The target is a bacterial protein containing a gamma-butyrobetaine hydroxylase-like N-terminal domain.

Target sequence: MSNMPISIKKVSPGLLKAEWSDGFSATIKIEKLRSECPCADCREKENETGKFVMPTIKMGKNDLKSLQPVGNYAVNPTWGDGHDTGIYPWEFIRIIFENYKLSEDEIFEFEQKNKNKPDIPGLNVRSN

The binder is an 85-residue helical minibinder, starting from: GHADAIIRAFRDLYREFKALRKKKKNPKAEREFRKLMRRFERMVKEAESKKRSGKPYGSLAAYRPFVMFFNMFRRLIRELKKAAQ

Predicted complex (target, then binder):
Amino acid sequence: MSNMPISIKKVSPGLLKAEWSDGFSATIKIEKLRSECPCADCREKENETGKFVMPTIKMGKNDLKSLQPVGNYAVNPTWGDGHDTGIYPWEFIRIIFENYKLSEDEIFEFEQKNKNKPDIPGLNVRSN
Amino acid sequence: GHADAIIRAFRDLYREFKALRKKKKNPKAEREFRKLMRRFERMVKEAESKKRSGKPYGSLAAYRPFVMFFNMFRRLIRELKKAAQ
């Protein structure tokens, strides 16, 4: 309960910002939240020994659609590729933000890359 | 610290597991529970080993295994509830 952020929202394409009552705030790349998904399915794939898994690129993998509360202690994100099985205790969310906090320079650089991507038909940069 | 919240959530899940166990015997659930406990023990041993090595041990690396275990146990509970309908 005490580690629940007072705000958590997308602040620009690919960036998620959260603020806590103790004064801590951070912005992270949304892909980092996805990469830390603790669900059993992600864990089972990680533990499969010797199995070749065909590379699969799912559109919207890093597209955070919603954050569903789970009781008063956790949140369940839903993603653009349909993934929705990860349960993140709020303390885990805080630790992720602490670990991946971007500097002001890093945020600026990330936003500049997104602004400078070509938007010409036939020459578009692929999204996640 | 951060471990306290996940421990409290785990206690709640375990209480629920015990209640479901009393209502109906489920050999599959007992096997899955034993698998989860063995995995948990490995994760604790790995965390203790890294702590002893003196390597930098960020909060994320220390906390991640317990959150993964919480997710595995929650899935087991959800499956048991569906089977008890």

The target's site combines nonpolar residues, including Pro38, Tyr73, Ile87, Pro89, Phe92 and Ile95, with charged ones such as Glu36, Arg43 and Glu91. The binder meets it with its first and third helices. All structures and outcomes here come from computation, not measurement. Every substitution is in the binder, and each variant is compared with the current lead, initially the starting design.

## Variant 1: positions 39 and 67

Arg39 to Ser accompanies Val67 to Thr. Arg39 only grazes the target's Asn47, while Val67 rests on its Pro38, Pro89 and Phe92. The pair seems unfavorable to predicted binding, and no reliable bound structure emerges. Threonine resembles valine in shape, but its hydroxyl may be poorly accommodated among nonpolar rings.

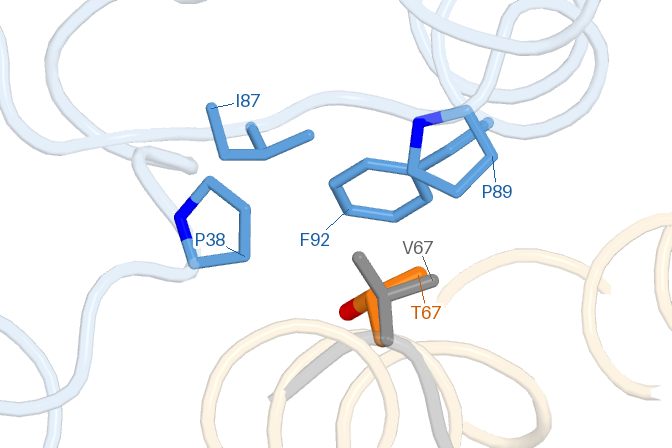
Val67 to Thr near the target's Pro38, Pro89 and Phe92, with the old side chain gray, the new one orange and target residues blue. The close-ups each come from a single predicted structure, whose polar contacts are dashed; the text goes by what most predictions agree on, which may be fewer bonds.

## Variant 2: positions 60 and 74

Leu60 to Arg comes with Arg74 to Lys. Leu60 nestles against the target's Glu36, Phe92, Ile95, Asn99 and Tyr100, and Arg74 lies on its Ile87. With both in place, the binder is predicted to fall far short of the current lead. Its placement is uncertain; burying a charge at 60 is a plausible cost, though Lys74 may contribute.

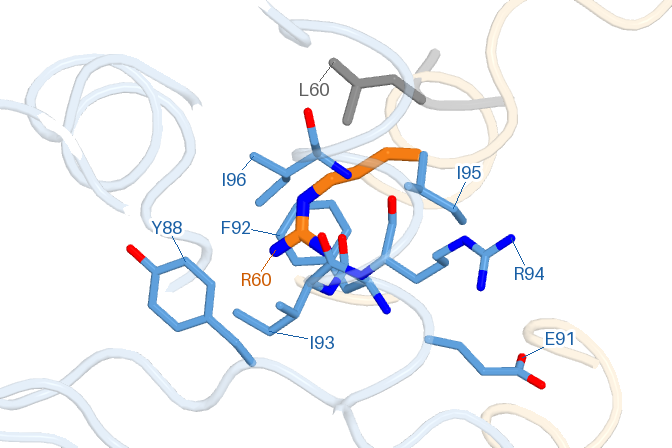
Leu60 to Arg, overlaid on the earlier design's pose, near the target's Phe92, Ile95 and Ile96.

## Variant 3: positions 9 and 79

Ala9 to Val is paired with Glu79 to Arg. Ala9 touches the target's Tyr73; Glu79 has no lasting contact. Predicted binding is enhanced, and this variant becomes the current lead.

Val9 reaches the target's Pro89 as well as Tyr73, and the binder's Asp12 now meets Tyr73, although its Ile6 and Phe70 lose contacts. Arg79 remains uninvolved. Valine probably fills space that alanine leaves empty, but an effect of the charge reversal cannot be excluded.

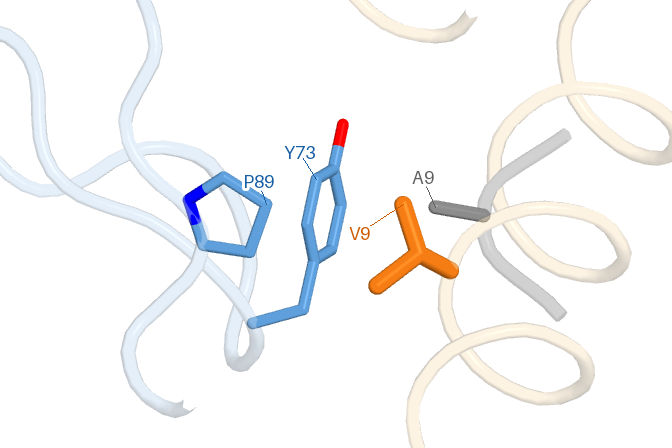
Ala9 to Val beside the target's Tyr73 and Pro89.

## Variant 4: positions 59 and 64

The substitutions are Ser59 to Thr and Arg64 to Met. Ser59 touches the target's Ile95, and Arg64 forms a salt bridge with its Glu36. Grafting them onto the current lead loosens its predicted grip.

Thr59 still touches Ile95. Met64 trades the salt bridge for packing against the target's Glu36, Pro38, Arg43 and Phe92, while the binder's Tyr63 loses the target's Glu91 and Phe92. That shift may matter, but either substitution could cause it.

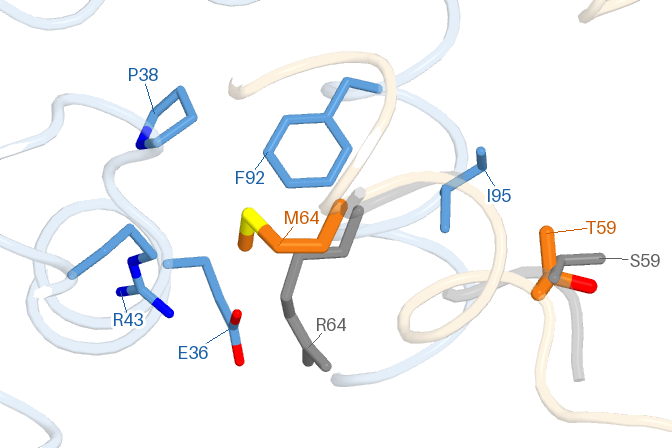
Arg64 to Met and Ser59 to Thr, with the target's Glu36, Pro38, Arg43, Phe92 and Ile95.

## Variant 5: positions 64 and 67

Arg64 to Ser and Val67 to Ile alter the bridge to the target's Glu36 and the contact with its Pro38, Pro89 and Phe92. The pair seems strongly unfavorable to predicted binding, and the complex cannot be modelled with confidence. Serine is probably too short to replace arginine's contact, and isoleucine may crowd a space that fits valine.

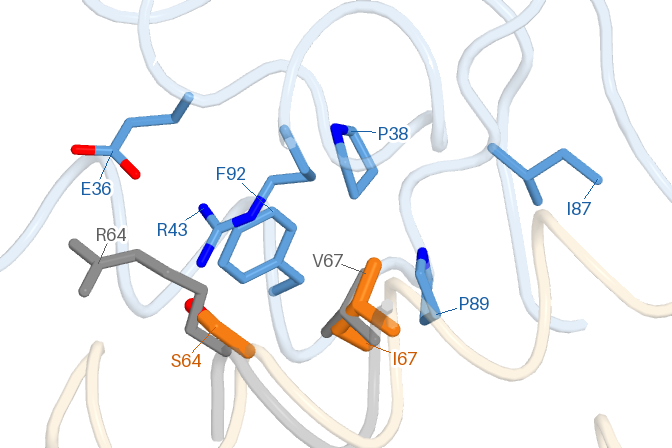
Val67 to Ile and Arg64 to Ser, near the target's Glu36, Pro38, Pro89 and Phe92.

## Variant 6: positions 60 and 74

Leu60 to Glu is combined with Arg74 to Lys. Leu60 occupies the hollow by the target's Phe92 and Ile95; Arg74 now touches its Val70 and Ile87. With these in place, the binder is expected to underperform the current lead badly, and no dependable pose is found. Neither charge seems to suit position 60, although both tests share Lys74.

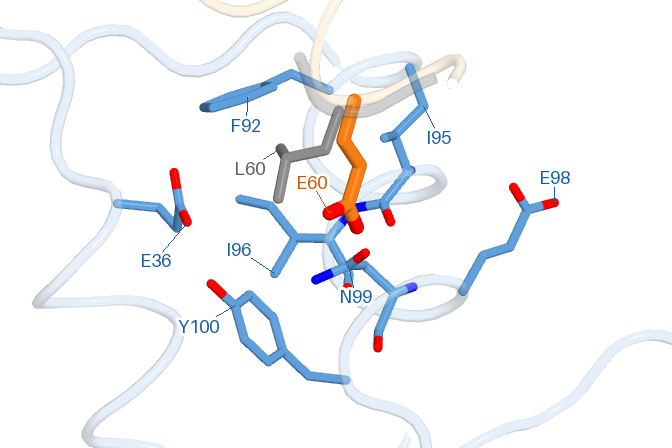
Leu60 to Glu, overlaid on the earlier design's pose, near the target's Glu36, Phe92, Ile95 and Tyr100.

## Variant 7: positions 43 and 60

Met43 to Ala joins Leu60 to Pro. The binder's Met43 makes no steady target contact, whereas Leu60 fills the hollow. Predicted binding is diminished.

Pro60 keeps the target's Glu36, Ile95 and Asn99 but misses Phe92 and Tyr100. The shorter reach may cost something, or Ala43, still away from the target, may disturb the binder's own packing.

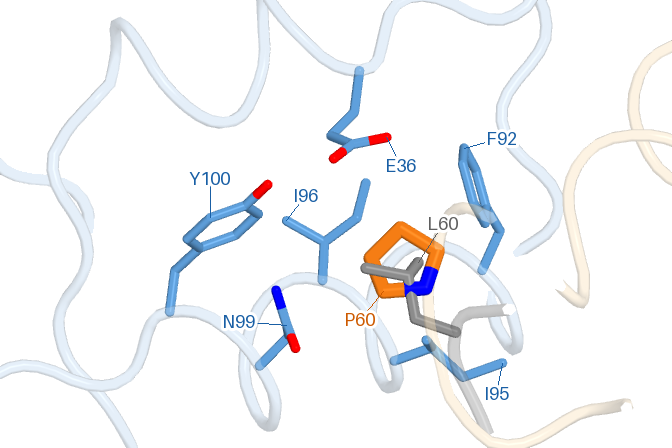
Leu60 to Pro among the target's Glu36, Phe92, Ile95, Asn99 and Tyr100.

## Variant 8: positions 1 and 74

Gly1 to Tyr comes with Arg74 to Leu. Gly1 brushes the target's Glu91, and Arg74 lies across its Val70 and Ile87. Adding both greatly loosens the predicted grip.

Tyr1 finds no stable partner, and Leu74 retains only Ile87. The binder's Phe70 gains contacts, but its Asn71 loses the target's Cys39. Arginine's length and shape may suit this surface, though the contacts do not readily explain so large a drop.

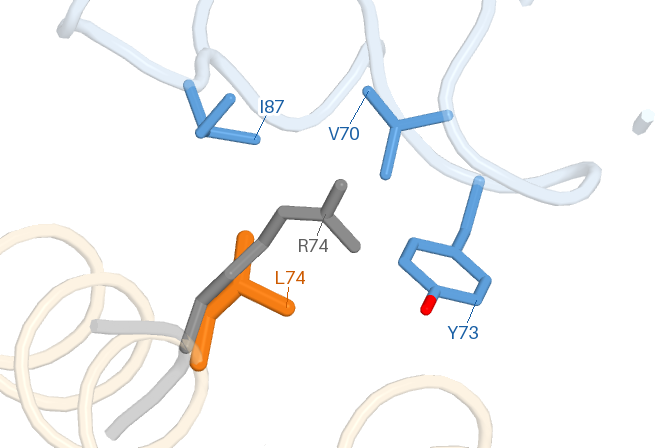
Arg74 to Leu near the target's Val70, Tyr73 and Ile87.

## Variant 9: positions 60 and 68

Leu60 to Met is paired with Met68 to Asp. Leu60 sits in the hollow, and Met68 leans on the target's Arg43. Together they seem unfavorable to predicted binding.

Asp68 forms a salt bridge with Arg43, but Met60 touches only the target's Phe92 and Ile95. Methionine may fit less snugly than branched leucine, and the new bridge may not repay the cost of stripping water from aspartate.

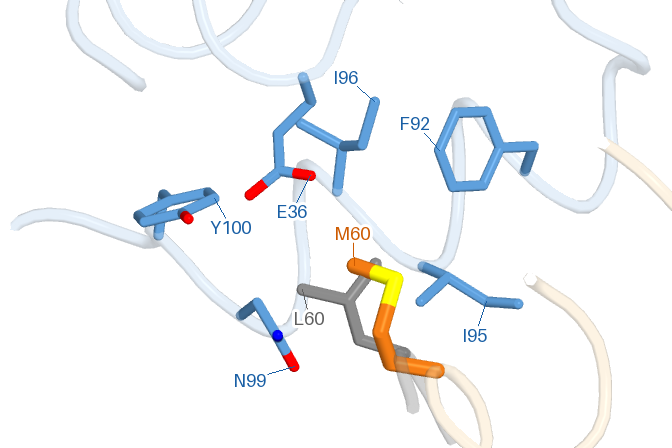
Leu60 to Met among the target's Glu36, Phe92, Ile95, Asn99 and Tyr100.

## Variant 10: positions 2 and 64

His2 to Arg accompanies Arg64 to Met. His2 hydrogen-bonds to the target's Glu91 and packs against it and Ile95; Arg64 bridges to its Glu36. With both in place, the binder is predicted to outbind the current lead, and replaces it.

Arg2 keeps the packing and forms salt bridges with the target's Glu91 and Glu98, despite the like charge of its Arg94 nearby. Met64 spreads over the target's Glu36, Pro38, Arg43 and Phe92, as in variant 4. The opposite outcomes suggest that Arg2 helps, that Thr59 hurts, or both.

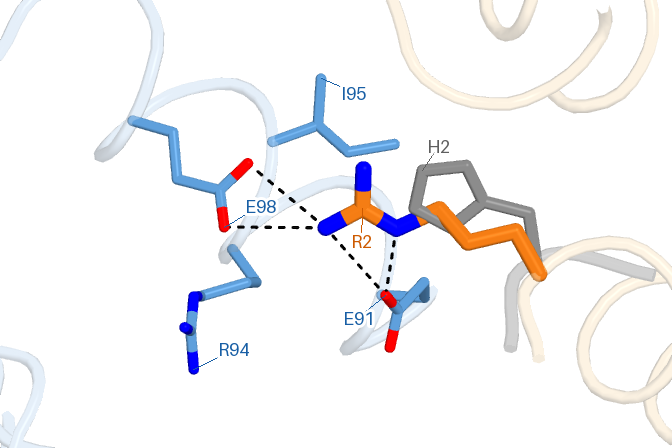
His2 to Arg near the target's Glu91, Arg94, Ile95 and Glu98.

## Variant 11: positions 60 and 64

Leu60 to Pro and Met64 to Leu change two residues that both touch the target's Glu36 and Phe92. Predicted binding is sharply diminished, with no trustworthy pose. Shortening two neighboring side chains may leave too little packing around Phe92.

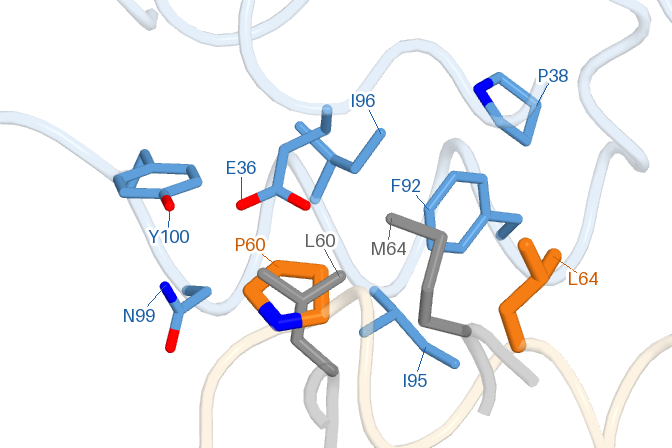
Leu60 to Pro and Met64 to Leu, near the target's Glu36, Pro38, Phe92 and Ile95.

## Variant 12: positions 9 and 60

Val9 to Ile comes with Leu60 to Lys. In the current lead, Val9 touches the target's Tyr73, and Leu60 holds the hollow. Grafting in the pair weakens the predicted grip severely.

Ile9 touches the target's Tyr73 and Pro89. Lys60 bridges to its Glu36 but otherwise keeps only Ile95. A salt bridge is probably a poor exchange for leucine's nonpolar packing.

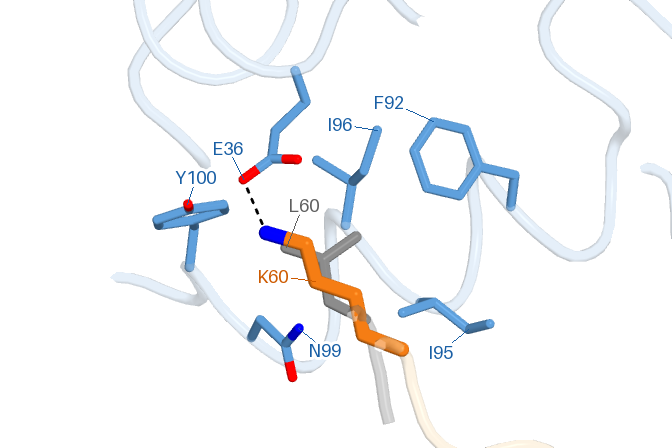
Leu60 to Lys near the target's Glu36, Phe92, Ile95 and Tyr100.

## Variant 13: positions 2 and 64

Arg2 to Glu is combined with Met64 to Arg. Arg2 pairs with the target's Glu91 and Glu98, and Met64 covers its Glu36, Pro38, Arg43 and Phe92. The combination seems highly unfavorable to predicted binding.

Glu2 retains only the target's Ile95. Arg64 regains the bridge to Glu36 but lies near the target's positive Arg43. Since earlier leads tolerate Arg64, the acid placed near two target glutamates is the likelier main cause.

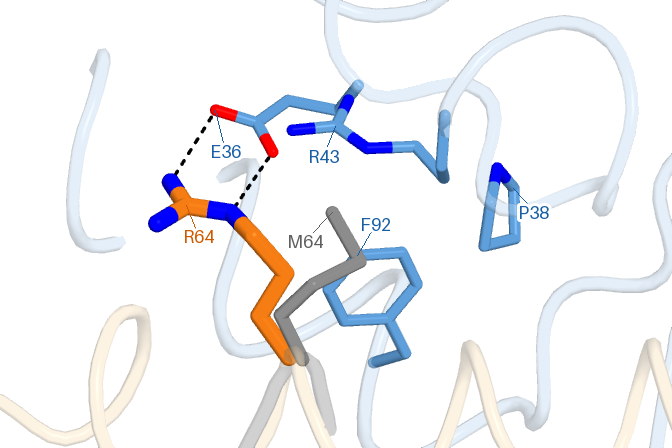
Met64 to Arg beside the target's Glu36, Pro38, Arg43 and Phe92.

## Variant 14: positions 2 and 60

Arg2 to Met and Leu60 to Ser replace the partner of the target's Glu91 and Glu98 and the occupant of the hollow. With these in place, the binder is expected to trail the current lead by a wide margin, and its pose is unresolved. Methionine cannot form salt bridges and serine is small and polar, so two anchors probably weaken at once.

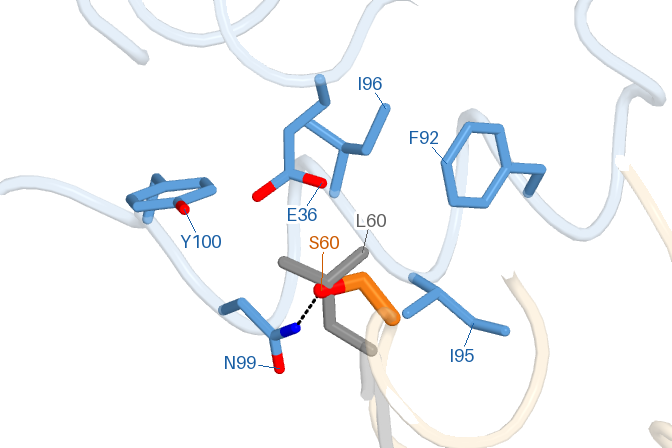
Leu60 to Ser near the target's Phe92, Ile95, Asn99 and Tyr100.

## Variant 15: positions 8 and 60

Arg8 to Ile accompanies Leu60 to Asn. Arg8 scarcely reaches the target's Met1, while Leu60 is packed against Phe92 and its neighbors. Predicted binding is greatly diminished, and no convincing complex forms. Asparagine is close to leucine in size, so its polarity is a likely problem, though Ile8 is not tested separately.

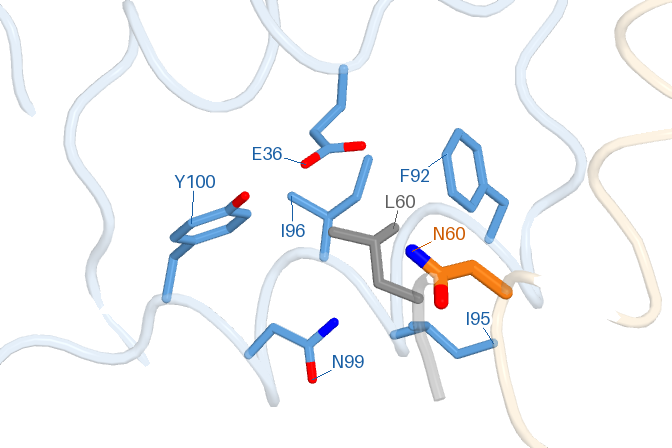
Leu60 to Asn near the target's Glu36, Phe92, Ile95 and Tyr100.

## Variant 16: positions 8 and 60

Arg8 to Asn is paired with Leu60 to Pro, again changing the marginal contact with the target's Met1 and the residue in the hollow. Introducing both leaves the predicted grip about unchanged, and the current lead stays.

Asn8 has no steady contact. Pro60 touches the target's Glu36, Ile95, Ile96 and Asn99, and the backbone of the binder's Gly58 hydrogen-bonds to Asn99. That bond may offset the lost aromatic contacts. Given variants 7 and 11, proline's fit appears to depend on the surrounding sequence.

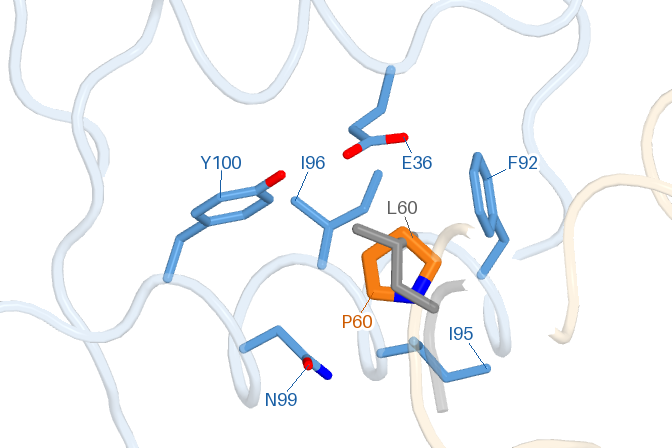
Leu60 to Pro among the target's Glu36, Ile95, Ile96 and Asn99.

## Variant 17: positions 12 and 68

Asp12 to Ile comes with Met68 to Val. Asp12 rests on the target's Tyr73, and Met68 on its Arg43. The pair seems favorable to predicted binding and becomes the current lead.

Ile12 stays on Tyr73, presumably a better match for the aromatic ring than a carboxylate. Val68 touches the target's Pro38 as well as Arg43. Either or both may account for the gain.

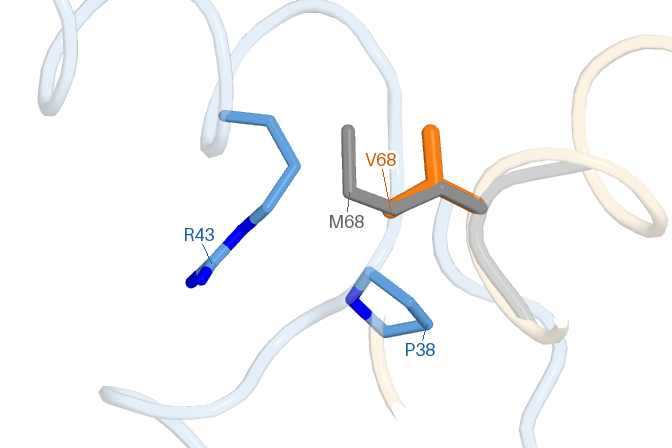
Met68 to Val beside the target's Pro38 and Arg43.

## What the target wants

Variant 17 is the best design overall, predicted to bind far better than the start, with a confidently modelled interface. It carries His2 to Arg, Ala9 to Val, Asp12 to Ile, Arg64 to Met, Met68 to Val and Glu79 to Arg.

Final sequence: GRADAIIRVFRILYREFKALRKKKKNPKAEREFRKLMRRFERMVKEAESKKRSGKPYGSLAAYMPFVVFFNMFRRLIRRLKKAAQ

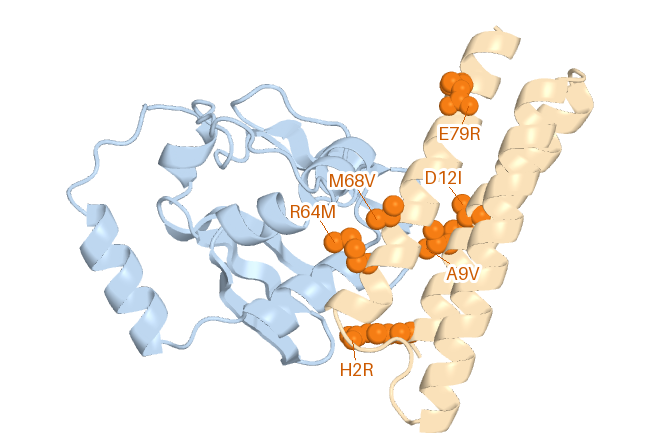
The final complex, with the target pale blue, the binder pale orange and side chains that differ from the start as orange spheres.

Substitutions came in pairs, so individual preferences are inferences. On the binder's third helix, the predictions favor nonpolar packing around the target's Pro38, Phe92 and Ile95: leucine at 60, methionine at 64 and compact valines at 67 and 68. They favor keeping Arg74 across the target's Val70 and Ile87. The binder's Tyr63, on the target's Phe92, and Asn71, hydrogen-bonded to the backbone of its Ile87, also carry the interface but are never varied. On the first helix, the predictions favor branched nonpolar residues at 9 and 12 against the target's Tyr73, and arginine at 2 facing its Glu91 and Glu98.

They disfavor charged or polar residues at 60, an acid at 2, and either extra polarity or extra bulk at 67. Salt bridges gained while nonpolar packing is lost, as with Lys60 and Asp68, bring no predicted improvement.